The nanobody covered a patch on the probable enoyl-CoA hydratase EchA17 that was built mostly from loops, with a short stretch of helix alongside. The surface mixed hydrophobic side chains with charged ones and offered exposed backbone for hydrogen bonding.

Target sequence: MTAAAPAAVIERRGAIALITLNRPDVLNAVNSELSMAVGTALQEFNNDPDLRVAVITGAGRAFCAGADLRALAAGERIHAEGHDEWGFAGLVKHFVDKPVIAAVNGFALGGGTEILLACDLAVIAEDTKLGLPEVKRGLAAAAGGLLRLPRQIPLKLALEVALTGEPIDAATAARWGLVNRVAPADQVVEVALELARKIAANAPLAVHASKRVVHRASNFGSDWSDELWEMNADELRTVFRSEDAKEGPRAFAEKRAPRWQGR

Starting nanobody sequence: QVQLQESGGGLVQAGGSLRLSCAASGRNFTIVLNGWYRQAPGKERELVATIRSGGGTSYADSVRGRFTIARDNAKNTVYLQMNSLNPEDTAVYYCNAIVLDHRLGIVEQYWGQGTQVTVSS

The predicted pose of the binder on its target:
Amino acid sequence: MTAAAPAAVIERRGAIALITLNRPDVLNAVNSELSMAVGTALQEFNNDPDLRVAVITGAGRAFCAGADLRALAAGERIHAEGHDEWGFAGLVKHFVDKPVIAAVNGFALGGGTEILLACDLAVIAEDTKLGLPEVKRGLAAAAGGLLRLPRQIPLKLALEVALTGEPIDAATAARWGLVNRVAPADQVVEVALELARKIAANAPLAVHASKRVVHRASNFGSDWSDELWEMNADELRTVFRSEDAKEGPRAFAEKRAPRWQGR
Amino acid sequence: QVQLQESGGGLVQAGGSLRLSCAASGRNFTIVLNGWYRQAPGKERELVATIRSGGGTSYADSVRGRFTIARDNAKNTVYLQMNSLNPEDTAVYYCNAIVLDHRLGIVEQYWGQGTQVTVSS
């Protein structure tokens, strides 16, 4: 007898981790097993020195249908056992230094949109919709949608999405700057892998620090504050003192490709 | 609430053709994806063909070039044209739809009751 398939799987594509949500028969709805599998995969990815970038996608015909509503109705927990700090899907509160790209291959409303919002970049299928419809069910988007959406699109647009519960299409999401690419569904993962390869070709310490600075800048009210500029300097100090910071200019001067060591 | 109704199955001789239909009925919904699945006796249900709302199609290797999936958006009906049938195509064929419910903003998967296709040698 073969063991049941894991609720999420991680595969290597060179320096890229491809993490696949793997409950396709229920449209990758999030239960506790999926949350555990994703959170564990992110941990493995972040701790593996040979992996540079993760791509997250869904198996089958959907990306993620959101919280497993049948599990919730049955009183079951949907967070990873013992890992409430990871949040929904083992992901939305699980910060990693390495870049994470959402490859949204299909349906992604509700919790599926919240997974996208927690990723650093997003590629979406051209016929997919995004949205936070929880208000239509007497609920609210509790996995970061209300926190992240107004940071990623203008306030009145974020409020319209959150308060009406009406979805937006892929073209609208791209126009608002919510996603980086729109592609035919059967090309979404490859487009995401192409973006990942571009990032993976860069110096890892510089990529990690750039991600942290970009995210942390919003903790400050003014982009002229001394505290923000001190944070910027502190985060980048290790980068500028690294061996890779010497290698980059040297390789340029020698007209060769740089060889990054991550140190 | 959405209901799927298949039709068009039956008995056909090898080399023949059949056209399956699946009509979706209900209110306040949009079909995101249609699929046809089949289940032969003693085997697991397998995906045969899909069509996305944007028109993109996908086929199992065993039917590529012989089967064509198509959709009439005005009638909310999906079709499976099955040509060059052989006895190995004998199965119960199920219509599947991934449906967005506009009232609740949720997606759900719906299945038809199945229609028998029998290909005699």

All structures and outcomes here came from computed models of the complex and ratings of their interfaces, with nothing measured.

In the starting model, target Arg61 formed hydrogen bonds with binder Tyr37, Asn96 and Gln109, while binder Leu33 and Ile98 lay against it. The nanobody's second binding loop, CDR2, met target Asp127. The third, CDR3, crossed the target's hydrophobic Leu27, Ala65, Phe107 and Leu109 and reached its helical Lys136 and Arg137. Each round mutated the parent sequence, meaning the best nanobody up to that point, and was compared with it.

## Round 1: G105K

Binder Gly105 in CDR3, which only grazed target Pro133, Lys136 and Arg137, became lysine. The variant scored below the parent sequence and was dropped. It could not be placed reliably on the target, so there were no trustworthy new contacts to explain the result.

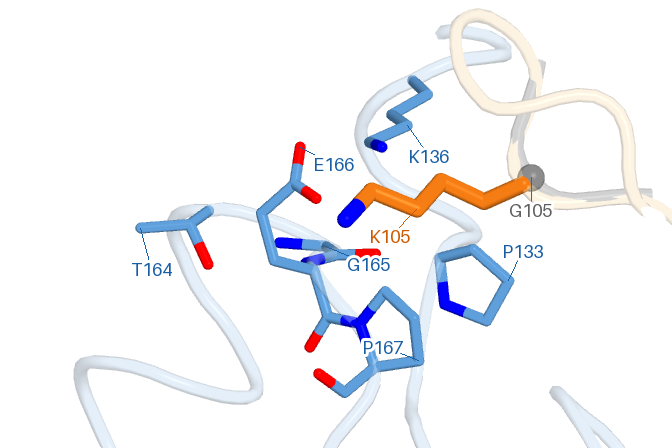
G105K is overlaid on the parent's pose near target Pro133, Lys136 and Pro167, with the old residue gray, the new one orange and the target's residues blue. Here and below, any dashes link polar atoms that lie close in one sampled model; the description keeps to bonds found in a majority of the models.

## Round 2: R52K

Lysine replaced binder Arg52 in CDR2, which formed a salt bridge with target Asp127, hydrogen-bonded to the backbone of Asn105 and rested on Ala185. This mutation scored below the parent, and its pose was uncertain. Lysine kept the positive charge, so the loss may reflect arginine's broad guanidinium group, which can donate hydrogen bonds to well-separated partners.

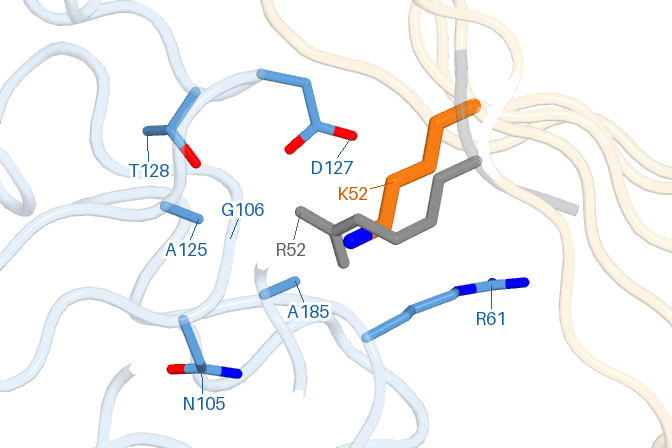
R52K is shown with target Asn105, Asp127 and Ala185.

## Round 3: S53H

Next door, binder Ser53, in faint contact with target Asp127, was changed to histidine. The result scored below the parent and gave no dependable binding geometry. An imidazole ring may have been too bulky for this part of CDR2.

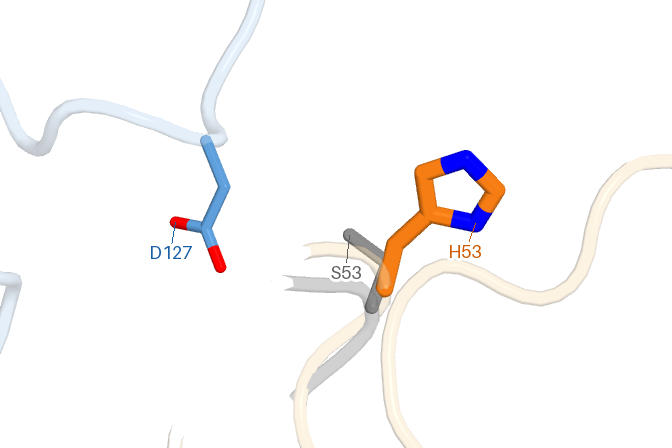
S53H is shown beside target Asp127.

## Round 4: N96Y+L104H+G105V+E108Q

Four CDR3 residues changed together. Binder Asn96 had hydrogen-bonded to target Arg61, Leu104 and Gly105 had brushed target Pro133, Lys136 and Arg137, and Glu108 had just reached target Leu27. The combination scored below the parent, without a settled pose. Tyrosine at position 96 might have disturbed the bond to Arg61, but the four effects could not be separated.

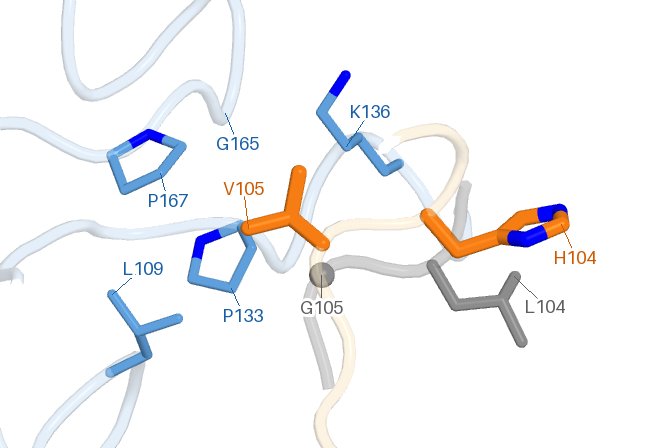
G105V and L104H are shown with target Leu109, Pro133, Lys136 and Pro167.

## Round 5: R103V

Binder Arg103 in CDR3 made only marginal contact with target Lys136 and was mutated to valine. The valine version scored below the parent, and its placement was unclear. So slight a contact did not explain the decline, though a β-branched residue could have altered the loop's shape.

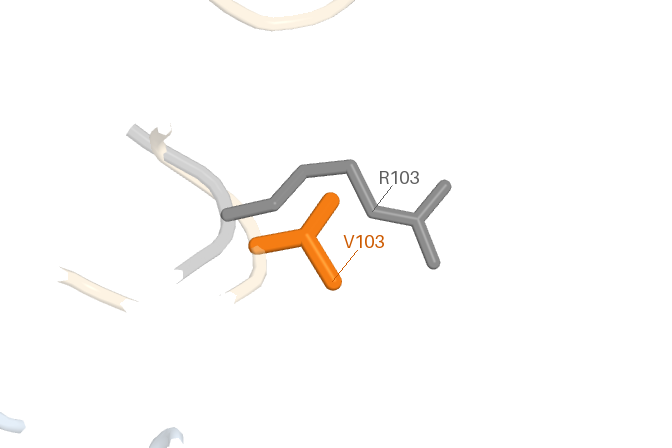
R103V is shown with no target residue near enough to draw.

## Round 6: V107H

Histidine took the place of binder Val107, a CDR3 residue nestled against target Leu27, Ala65 and Phe107. It scored below the parent and yielded no reliable complex. A larger, polar ring was probably a poor match for these nonpolar neighbours.

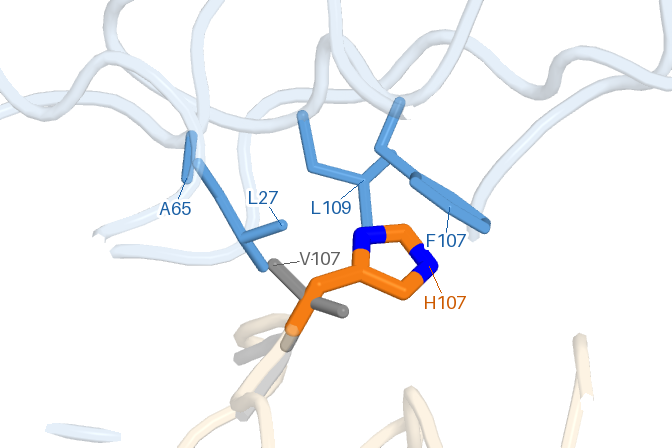
V107H is shown among target Leu27, Ala65, Phe107 and Leu109.

## Round 7: G105R

Binder Gly105, at the fringe of target Pro133, Lys136 and Arg137, became arginine this time. The design scored below the parent. With the pose uncertain, the cause stayed open, but neither long, positive side chain had helped as a lone change to the starting sequence.

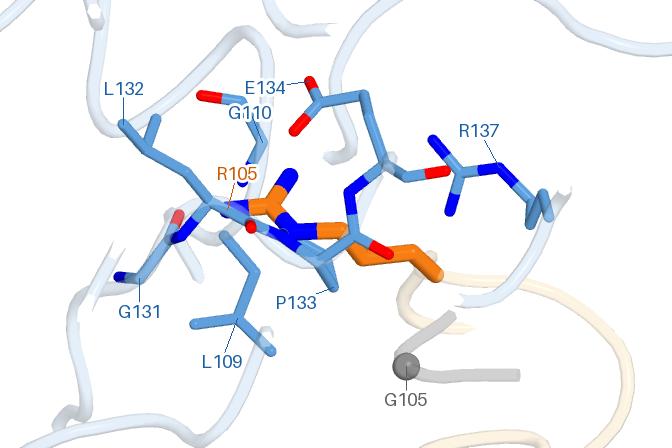
G105R is superimposed on the parent's pose near target Leu109, Pro133, Glu134 and Arg137.

## Round 8: S53F

Phenylalanine replaced binder Ser53, which lay just within reach of target Asp127. This variant scored below the parent and had no well-defined position on the target. Together with the histidine result, it suggested that rings fitted poorly here, whether polar or nonpolar.

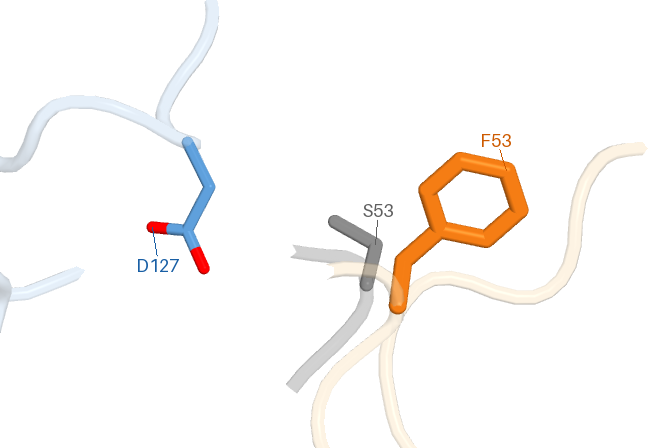
S53F is shown next to target Asp127.

## Round 9: L33Q+N96Y+L100Y+G105L

This round altered two binder partners of target Arg61, Leu33 in CDR1 and Asn96 in CDR3. It also changed binder Leu100, which leaned on target Leu109, and Gly105, which skimmed the region around target Lys136. The set scored below the parent, and no clear pose emerged. Disruption around Arg61 was plausible, especially as N96Y also appeared in round 4, but that mutation was never tested alone.

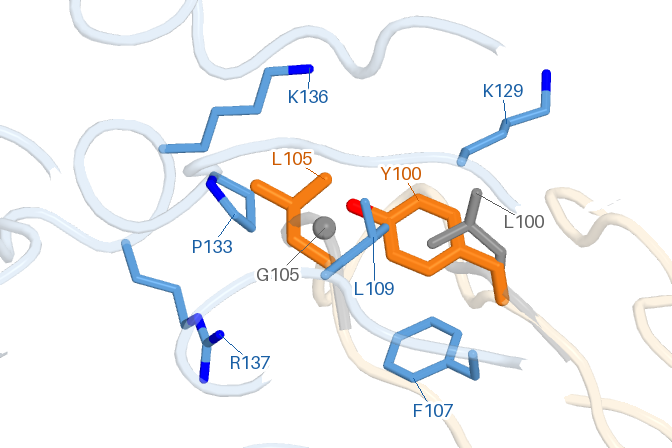
L100Y and G105L are shown with target Phe107, Leu109, Pro133 and Arg137.

## Round 10: G54H+L100Q+R103E+L104M

Of these four binder residues, only Leu100 had a substantial contact, with target Leu109. Gly54 grazed target Asp127, Arg103 grazed Lys136, and Leu104 lightly met Pro133, Lys136 and Arg137. The mutant scored below the parent and could not be positioned with confidence. Polar glutamine may have given up useful hydrophobic contact, although any of the other mutations could have contributed.

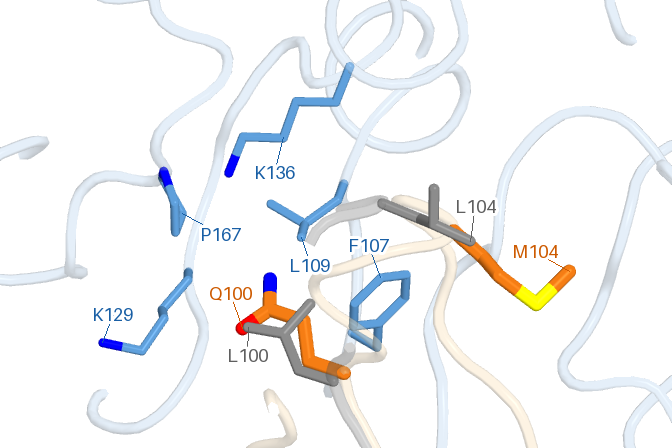
L100Q and L104M are laid onto the parent's pose near target Phe107, Leu109, Lys136 and Pro167.

## Round 11: V107Q

Binder Val107, seated on target Leu27, Ala65 and Phe107, was exchanged for glutamine. The exchange scored below the parent and left the binding mode unresolved. Both polar replacements had now lost to valine, probably because burying a polar group is costly when the surrounding side chains offer no hydrogen bonds.

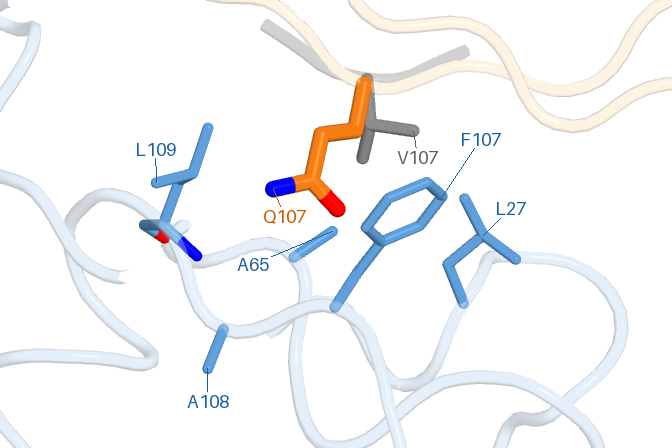
V107Q is shown with target Leu27, Ala65 and Phe107.

## Round 12: S53G+R103S+G105L+I106T

Binder Ile106 lay against target Arg137. The other three positions were peripheral, with Ser53 near target Asp127 and both Arg103 and Gly105 near target Lys136. Together the mutations scored below the parent, which therefore remained the starting sequence. Threonine may have offered less nonpolar surface to the stem of Arg137, but without a credible pose no single change could be blamed.

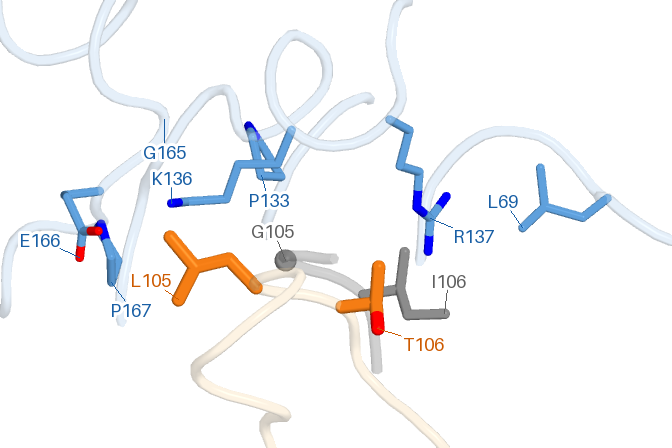
G105L and I106T are shown with target Leu69, Pro133, Lys136 and Arg137.

## Round 13: L33N+G54S+L104T+G105K

Binder Leu33 rested on target Arg61, Gly54 scarcely reached target Asp127, and Leu104 and Gly105 brushed target Pro133, Lys136 and Arg137. With all four replaced, the design scored far above the parent and became the new parent sequence.

Binder Asn33 still lay against Arg61 and now hydrogen-bonded to it, while Ser54 pressed against Asp127 and formed a hydrogen bond there. Binder Thr104 and Lys105 both made backbone hydrogen bonds to Arg137, and Lys105 stretched along target Pro133, Lys136 and Pro167. Elsewhere, binder Thr50 gained contact with Arg61 and binder Ile106 with target Leu69. Binder Leu100 left target Leu109, and binder Gln109 lost its bond to Arg61.

The chemistry was plausible: an amide oxygen accepts hydrogen bonds from arginine, a hydroxyl donates to aspartate, and lysine's carbon chain can lie against proline rings. Yet G105K alone had scored below the start, so any benefit from that lysine apparently depended on its companions. No single mutation could be credited.

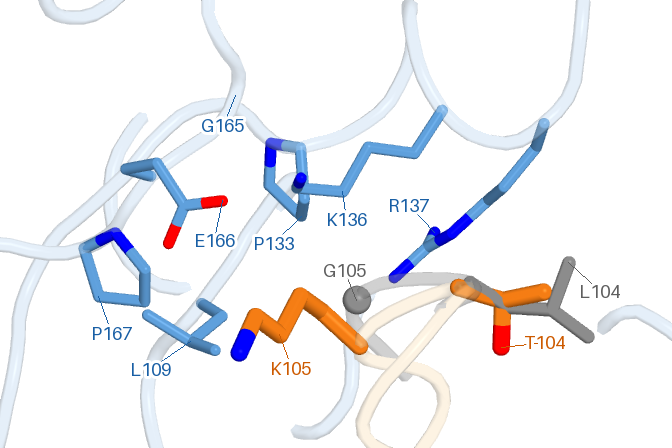
G105K and L104T are shown with target Pro133, Lys136, Arg137 and Pro167.

## Round 14: H102E

Binder His102 in CDR3 became glutamate. Its backbone had bonded to target Lys136 in the starting model, but in the current parent it had no consistent target contact. The mutation scored above the parent and was carried forward. Glu102 found no steady partner either, so contacts did not explain the gain. Longer-range attraction to the target's positive Lys136 and Arg137 was one possibility.

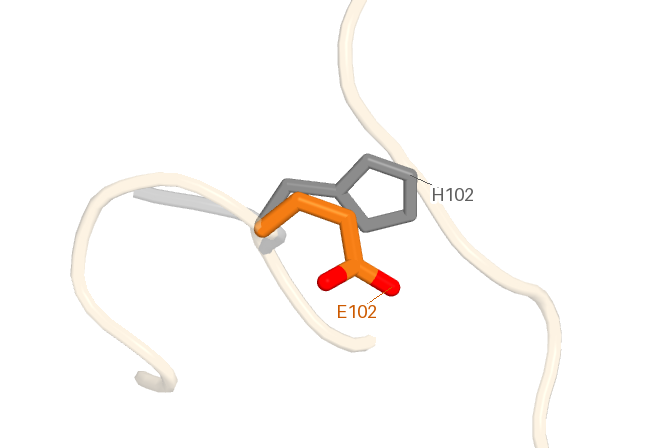
H102E is shown with no target residue close enough to appear.

## Round 15: N96G

Glycine replaced binder Asn96, whose hydrogen-bond partner was target Arg61. The variant scored far below the parent, and asparagine was retained. Gly96 hardly reached Arg61, while binder Gln109 gained a bond to that arginine and lost its bond to the backbone of target Asp25. This single mutation suggested that Asn96 helped organize the network around Arg61, and that a substitute bond from Gln109 could not compensate.

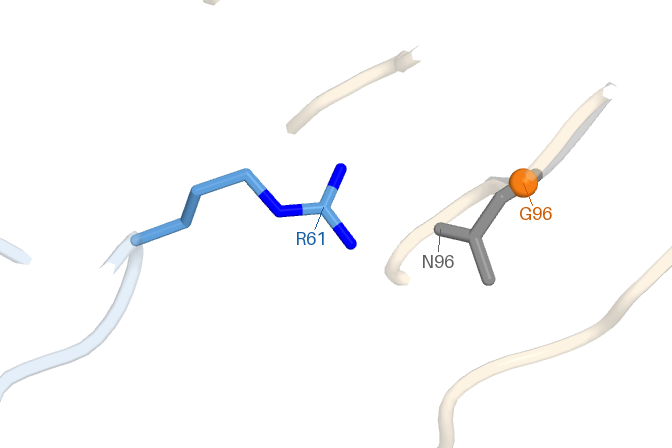
N96G is shown beside target Arg61.

## Round 16: K105R

Binder Lys105, which lay along target Pro133, Lys136 and Pro167 and made a backbone hydrogen bond to Arg137, became arginine. This scored below the parent, so lysine stayed. Arg105 preserved those contacts and added a salt bridge to target Glu166, but it also brought its positive charge close to target Lys136. That repulsion may have outweighed the new attraction.

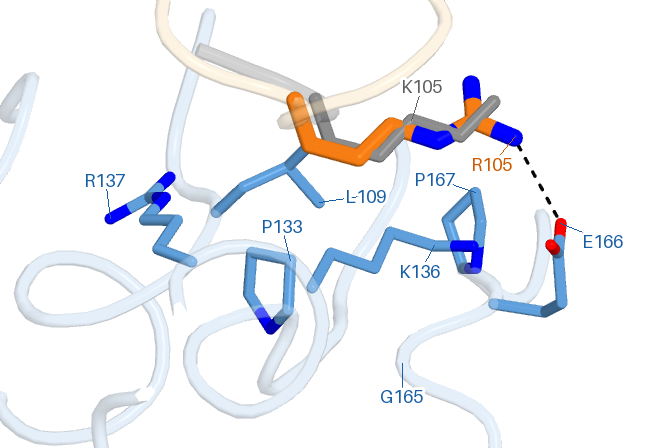
K105R is shown with target Pro133, Lys136, Arg137, Glu166 and Pro167.

## Round 17: L100I

Binder Leu100 in CDR3, by now resting on target Phe107, was changed to its isomer isoleucine. The design scored above the parent, and the mutation was kept. Ile100 touched the same residue, so no new partner accounted for the improvement. Branching closer to the backbone may have suited the aromatic ring or steadied the loop.

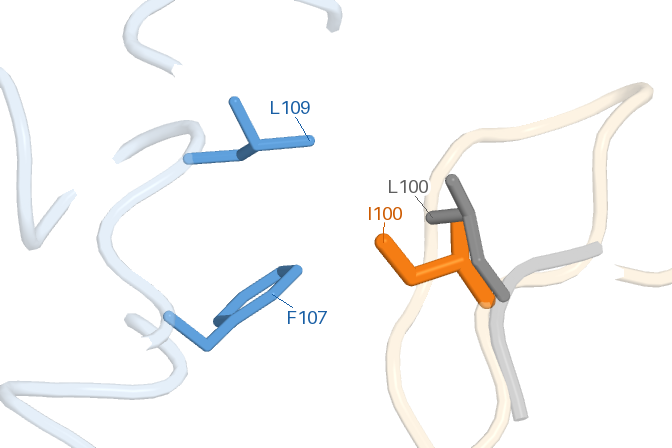
L100I is shown with target Phe107 and Leu109.

## The resulting nanobody

The best design carried L33N+G54S+L100I+H102E+L104T+G105K. It scored far above the starting nanobody, and its interface was predicted with confidence.

Final sequence: QVQLQESGGGLVQAGGSLRLSCAASGRNFTIVNNGWYRQAPGKERELVATIRSSGGTSYADSVRGRFTIARDNAKNTVYLQMNSLNPEDTAVYYCNAIVIDERTKIVEQYWGQGTQVTVSS

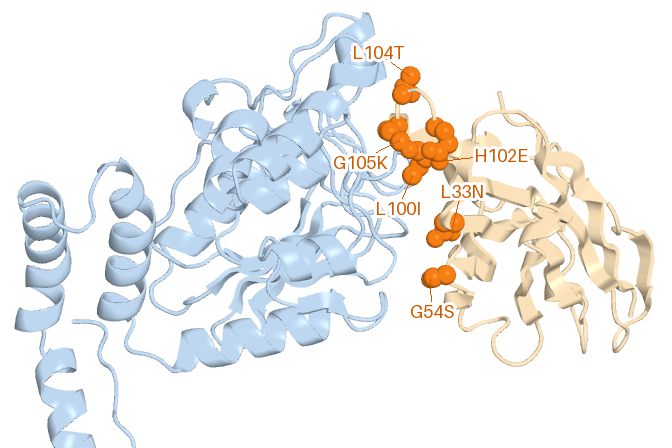
The whole final complex is shown with the target pale blue, the binder pale orange and the side chains that differ from the start as orange spheres.

## What the predictions favored

Around target Arg61, the predictions favored neutral hydrogen-bonding side chains at binder Asn33, Tyr37 and Asn96, supported by packing from Thr50 and Ile98. Binder Gln109 held the backbone of target Asp25. At target Asp127, they favored binder Arg52 over lysine, accompanied in the best design by the small hydroxyl side chain of Ser54.

The target's hydrophobic Leu27, Ala65 and Phe107 were best matched by the branched, nonpolar binder residues Ile98, Ile100 and Val107, while binder Ile106 covered target Leu69 and Arg137. Binder Thr104 and Lys105 supplied backbone hydrogen bonds to Arg137, but they were favored only as a set with Asn33 and Ser54. Glutamate was preferred to histidine at binder position 102 despite lacking a steady contact.

On the binder, the predictions argued against removing the Asn96 side chain, putting polar residues at 107 or rings at 53, and placing valine at 103 or arginine at 105. They also disfavored introducing Lys105 on its own, and treating lysine and arginine as interchangeable at either 52 or 105.